# Side-chain substitutions in an antibody Fv against a PilZ domain

The target is a PilZ domain-containing protein from a Gammaproteobacteria bacterium.

Target sequence: MQMSATENSTQEMRGHSRVEVSEVIRVINRQTGMELGRLVNISDEGFMLLGSQPVSEDNILQLSLEFESGENNTSPIQIGVESLWCHSSNDQTQYWSGFYIIDISDEDLERVRHLTG

Starting Fv, with heavy (HC) and light (LC) chains each numbered sequentially: VH: EVQLQESGPSLVKPSQTLSLTCSVTGDSVTSDFWSWIRKFPGNKLEYMGYIDLLGRTYYHPSLKSRISITRDTSKNQYYLQLNSVTTEDTATYYCASSKRDVWGAGTTVTVSS VL: DIVLTQSPATLSVTPGDSVSLSCRASQSVQIFLHWYQQKSHESPRLLIKYTNELLSGIPSRFSGSGSGTDFTLSINSVETEDFGMYFCQQTFLEPLTFGGGTKLEIK

All complexes here are computer models, and all outcomes are predictions drawn from them, not measurements.

## 1. HC position 53

The first candidate substitutes L to R at HC position 53, in CDR-H2, where leucine only grazes target E82 and Y100. It is predicted to bind better and becomes the working design. In a shifted pose, arginine forms a salt bridge with E82 and packs against Y100. Its charged tip and long aliphatic stem probably suit this pairing of acid and aromatic ring.

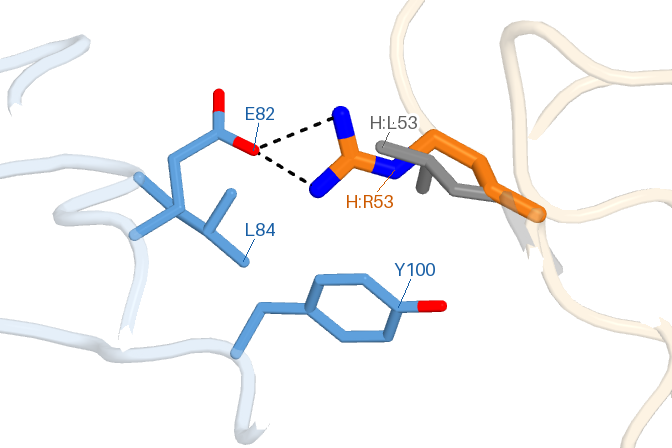
HC L to R at position 53 beside target E82, L84 and Y100, with the old side chain gray, the new one orange and the target blue. Only one of the repeated predictions is pictured each time, with dashes for its possible hydrogen bonds; the text follows the consensus of the predictions, so the two can differ.

## 2. HC positions 59 and 99

The HC takes Y to G at position 59 (CDR-H2) and K to R at position 99 (CDR-H3). Neither original residue has a steady target contact. Predicted affinity increases, and both substitutions join the working design. G59 merely brushes target M13 and R14, and R99 target L84. However, the pose shifts, adding a hydrogen bond from HC Y58 to target S17 and a salt bridge from LC E94 to target R18. The benefit may be indirect and cannot be assigned to either substitution.

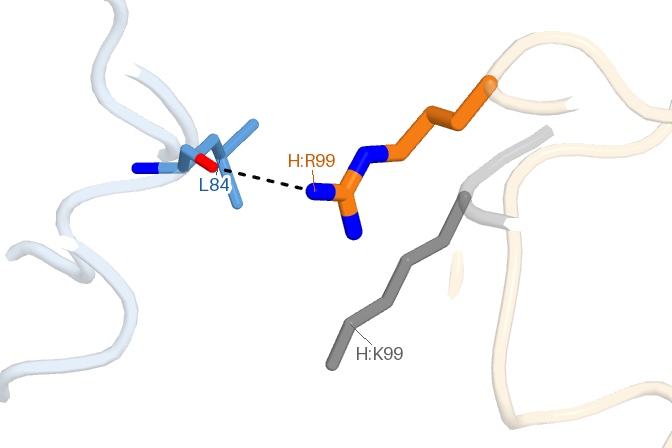
HC K to R at position 99, with target L84.

## 3. HC position 59 and LC position 31

G to H at HC position 59 accompanies I to A at LC position 31 (CDR-L1). The glycine grazes target M13 and R14, while the isoleucine packs against target H87 and W96. The candidate is far inferior by the score. Histidine makes only glancing contacts, alanine scarcely reaches H87, and the pose moves, weakening CDR-H2's hold on target Y100. Lost hydrophobic bulk may contribute, though the substitutions are not separated.

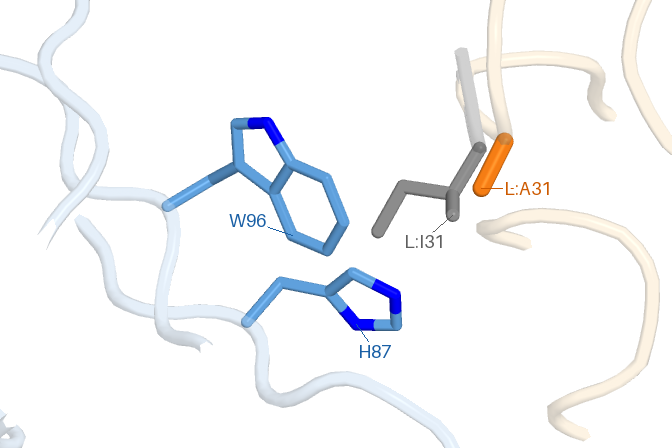
LC I to A at position 31, with target H87 and W96.

## 4. LC position 31

I to P at LC position 31 alone replaces the isoleucine lying against target H87 and W96. Predicted affinity decreases. Proline still packs on both rings, but neighboring LC Q30 loses its hydrogen bond to W96. Isoleucine may supply this packing without the backbone constraint that proline imposes.

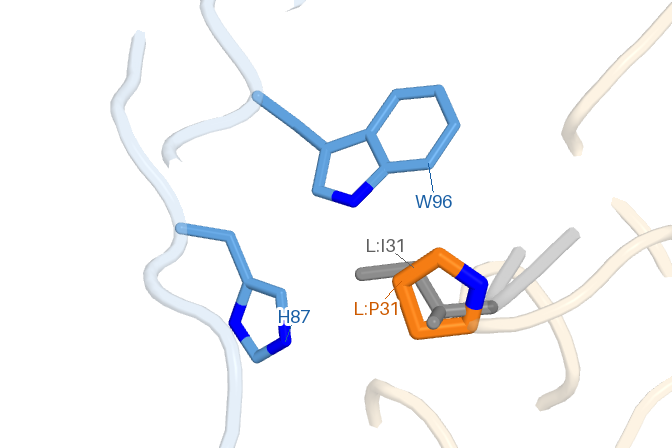
LC I to P at position 31, with target H87 and W96.

## 5. HC position 99

R to I at HC position 99 replaces an arginine that only skims target L84. The candidate is predicted to bind much worse. Isoleucine has no steady target contact, but so small a change in contacts does not explain the result.

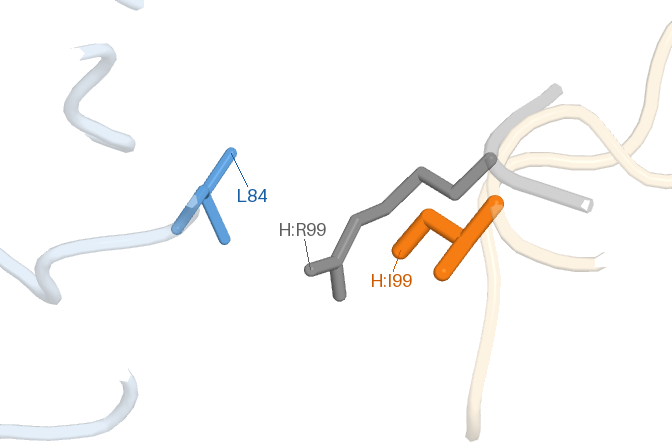
HC R to I at position 99, with target L84.

## 6. LC positions 31 and 96

The LC takes I to P at position 31 and L to F at position 96 (CDR-L3). The isoleucine rests on target H87 and W96, and the leucine lightly touches target R18. Predicted affinity decreases sharply. Proline retains only W96, phenylalanine finds no steady partner, and HC R53 and L54 lose contacts with target Y100. Since proline alone costs less, the bulkier phenylalanine probably adds to the penalty.

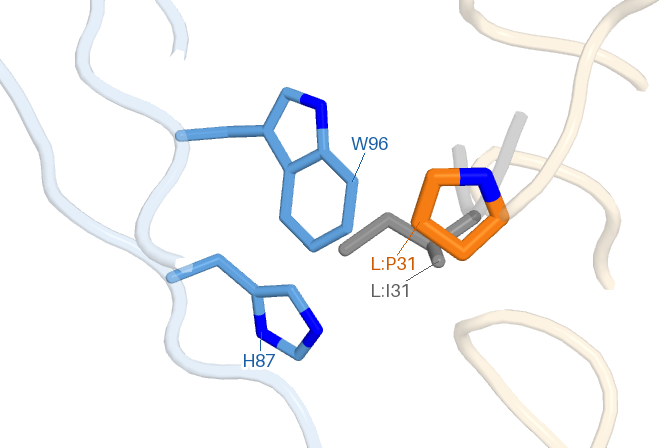
LC I to P at position 31 in the double substitution, with target H87 and W96.

## 7. LC position 52

N to L at LC position 52 (CDR-L2) replaces an amide that hydrogen-bonds to target N90. This candidate is inferior by the score. Leucine is similar in size but barely meets N90, and its inability to form a side-chain hydrogen bond likely explains the loss.

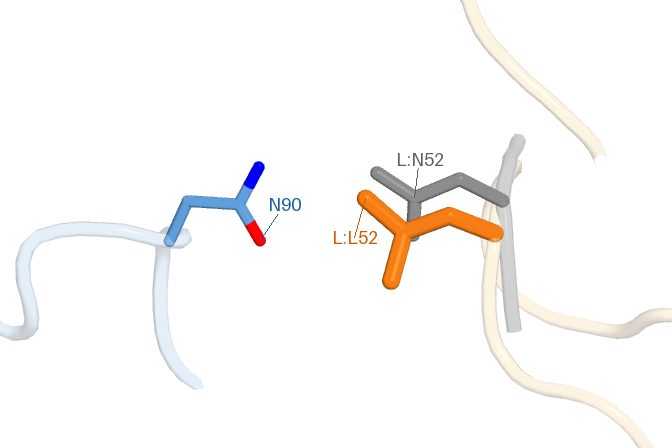
LC N to L at position 52, with target N90.

## 8. HC position 54

The substitution is L to H at HC position 54 (CDR-H2). Leucine packs against target Y100 and I102, and its backbone hydrogen-bonds to Y100. Binding is predicted to be much worse. Histidine instead hydrogen-bonds to target E82, the pose shifts, and HC F33 and D52 also lose contacts with Y100. A new polar bond apparently cannot replace leucine's hydrophobic fit.

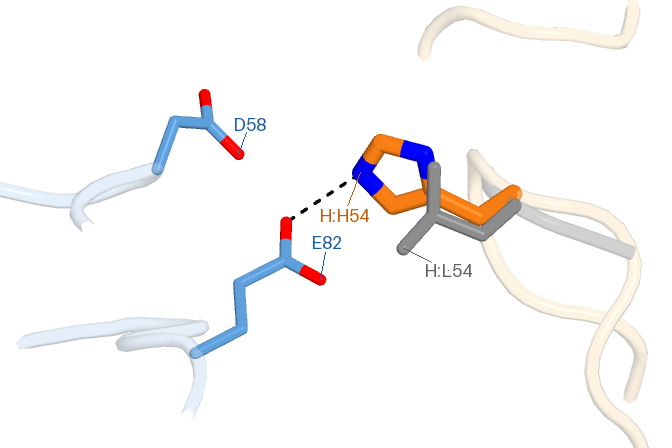
HC L to H at position 54, with the old binder laid onto the new pose and target D58 and E82 shown.

## 9. HC position 54

L to V at HC position 54 shortens the side chain resting on target Y100 and I102. Predicted affinity decreases. Valine hardly touches Y100 and loses the backbone hydrogen bond, although HC R56 gains a salt bridge with target E45. Together with the histidine result, this suggests that the site needs both nonpolar character and leucine's reach.

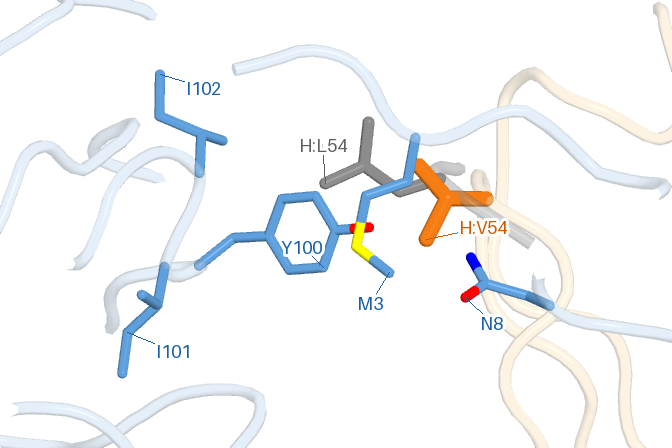
HC L to V at position 54, with nearby target residues including Y100, I101 and I102.

## 10. LC position 94

This candidate carries E to Y at LC position 94 (CDR-L3). Glutamate packs along target S17 and R18, hydrogen-bonds to the R18 backbone and forms a salt bridge with its side chain. The candidate is far inferior by the score, and its pose is too uncertain to assign contacts. A bulky, neutral ring probably cannot reproduce the acid's pairing with R18.

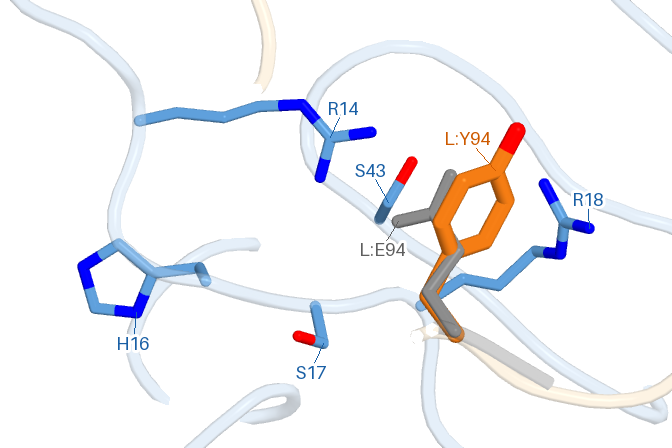
LC E to Y at position 94, laid onto the earlier design's pose near target S17 and R18.

## 11. HC position 99

R to P at HC position 99 replaces the arginine that brushes target L84. The candidate is predicted to bind worse. Proline makes no steady target contact, and LC N52 loses its hydrogen bond to target N90. Arginine outperforms both proline and isoleucine here, for reasons its direct contacts leave unclear.

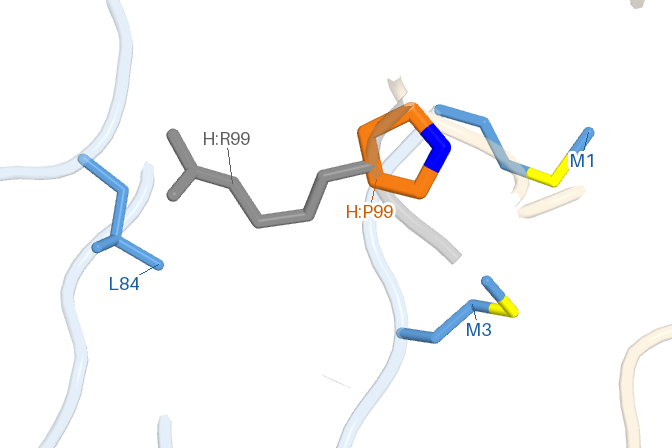
HC R to P at position 99, with target M1, M3 and L84.

## 12. HC position 50 and LC position 91

Y to V at HC position 50 (CDR-H2) is combined with T to I at LC position 91 (CDR-L3). Tyrosine packs against target E45, and the threonine backbone hydrogen-bonds to target R18. Predicted affinity decreases. Valine has no steady contact, isoleucine only grazes target M48, and LC E94 now lies near the like-charged target E45. Lost contacts and repulsion may both matter, with neither substitution singled out.

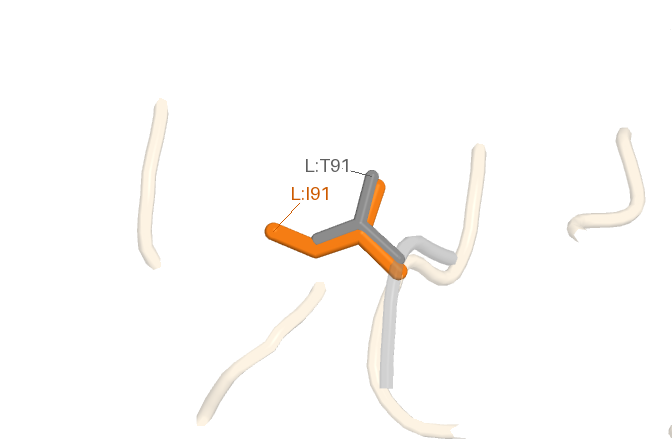
LC T to I at position 91, with no target residue close enough to draw.

## 13. HC position 55

G to R at HC position 55 (CDR-H2) adds a long side chain where glycine just touches target Q11. The candidate is about level by the score, and the working design keeps glycine. Arginine finds no steady target partner, suggesting that it is tolerated but contributes little.

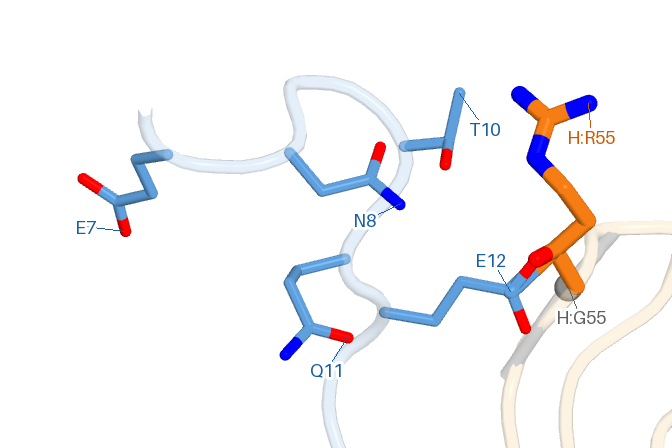
HC G to R at position 55, with target residues including E7, Q11 and E12.

## 14. HC position 56

R to K at HC position 56 (CDR-H2) preserves the positive charge. Arginine packs against target E45 and Y100 and hydrogen-bonds to the backbone of target I101. Predicted affinity decreases steeply. Lysine keeps only the E45 packing, so arginine's flat guanidinium group, with its several hydrogen-bond donors, appears to supply what charge alone cannot.

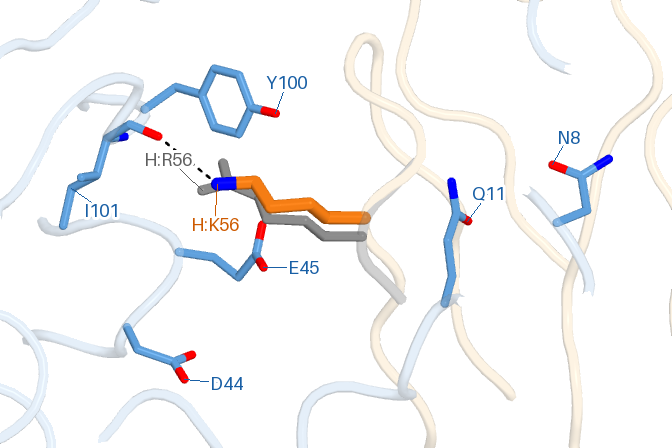
HC R to K at position 56, with target residues including E45, Y100 and I101.

## 15. HC positions 33 and 58

The HC takes F to W at position 33 (CDR-H1) and Y to L at position 58 (CDR-H2). Phenylalanine packs against target E45 and Y100, while tyrosine packs on and hydrogen-bonds to target S17. The pair is predicted to bind far worse. Tryptophan gains a hydrogen bond to E45, but leucine loses the one to S17, and the shifted pose breaks the salt bridge between LC E94 and target R18. Either the larger ring or the missing hydroxyl could be responsible.

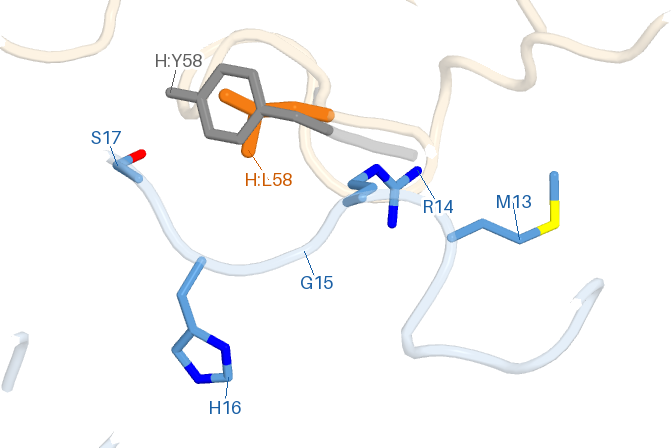
HC Y to L at position 58, with target M13 through S17.

## 16. HC positions 56 and 57

R to Y at HC position 56 comes with T to E at HC position 57, both in CDR-H2. Arginine engages target E45, Y100 and I101, while threonine packs on target M13 and pairs backbones with target R14. The candidate is markedly inferior by the score. In a shifted pose, tyrosine packs on target S9 and glutamate on R14. As with lysine, losing arginine's contacts is a plausible cause, though glutamate may contribute.

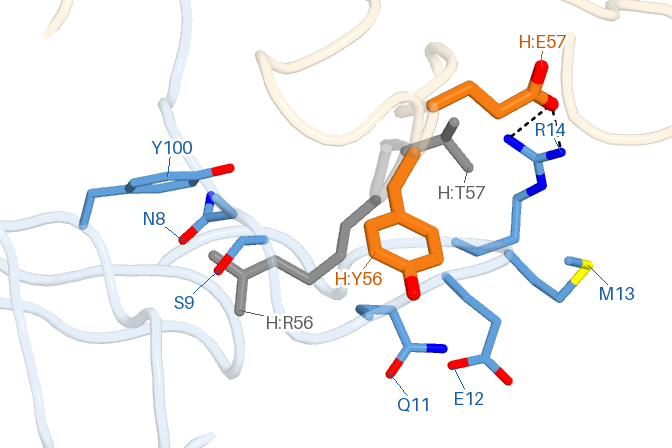
HC R to Y at position 56 and T to E at position 57, with target residues including S9, M13, R14 and Y100.

## 17. HC positions 51 and 55

CDR-H2 receives I to P at HC position 51 and G to L at HC position 55. Isoleucine has no steady target contact, and glycine skims target Q11. Predicted affinity decreases greatly, and no reliable pose emerges. Because position 55 tolerates arginine, backbone distortion by proline is a reasonable but untested explanation.

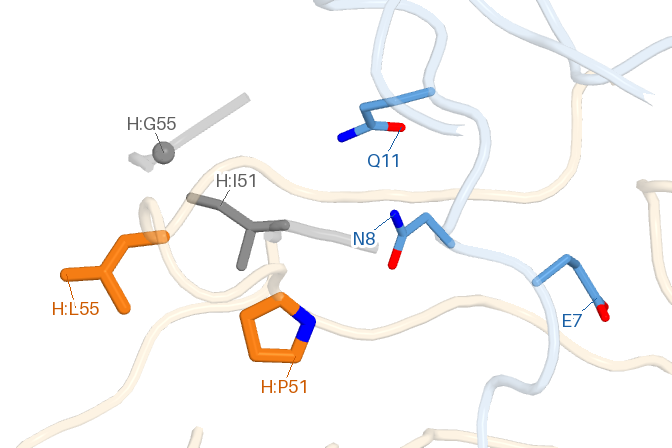
HC I to P at position 51 and G to L at position 55, with target E7, N8 and Q11.

## What the predictions favor

The best design is candidate 2, carrying HC R53, G59 and R99. It is predicted to bind far better than the starting Fv, with moderate confidence in the modeled interface.

Final sequence: VH: EVQLQESGPSLVKPSQTLSLTCSVTGDSVTSDFWSWIRKFPGNKLEYMGYIDRLGRTYGHPSLKSRISITRDTSKNQYYLQLNSVTTEDTATYYCASSRRDVWGAGTTVTVSS VL: DIVLTQSPATLSVTPGDSVSLSCRASQSVQIFLHWYQQKSHESPRLLIKYTNELLSGIPSRFSGSGSGTDFTLSINSVETEDFGMYFCQQTFLEPLTFGGGTKLEIK

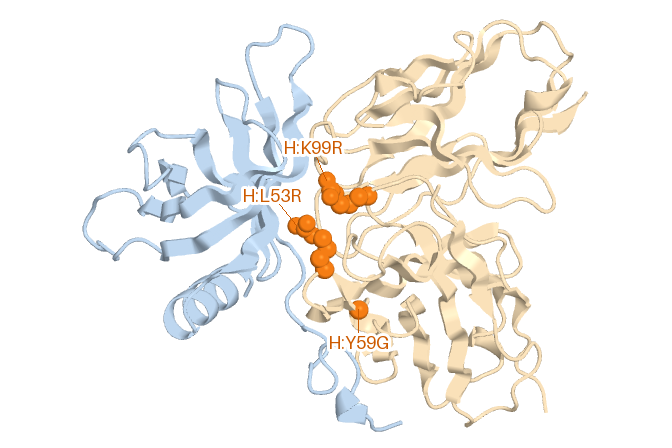
The final complex, with the target pale blue, the binder pale orange and side chains that differ from the start as orange spheres.

Around target Y100, the predictions favor arginine at HC 53 to pair with target E82, leucine at HC 54 to reach target I102, and arginine at HC 56 to bond with the target I101 backbone. Along target S17 and R18, they favor an acid at LC 94, supported by tyrosine at HC 58. Target H87 and W96 suit isoleucine at LC 31, and target N90 suits a hydrogen-bonding side chain at LC 52. Arginine is also preferred at HC 99, despite little direct contact.

The models argue against shortening or polarizing HC 54, placing proline at LC 31 or HC 99, and trading polar partners for hydrophobic bulk at LC 52 or 94. They also caution against treating lysine and arginine as interchangeable at HC 56.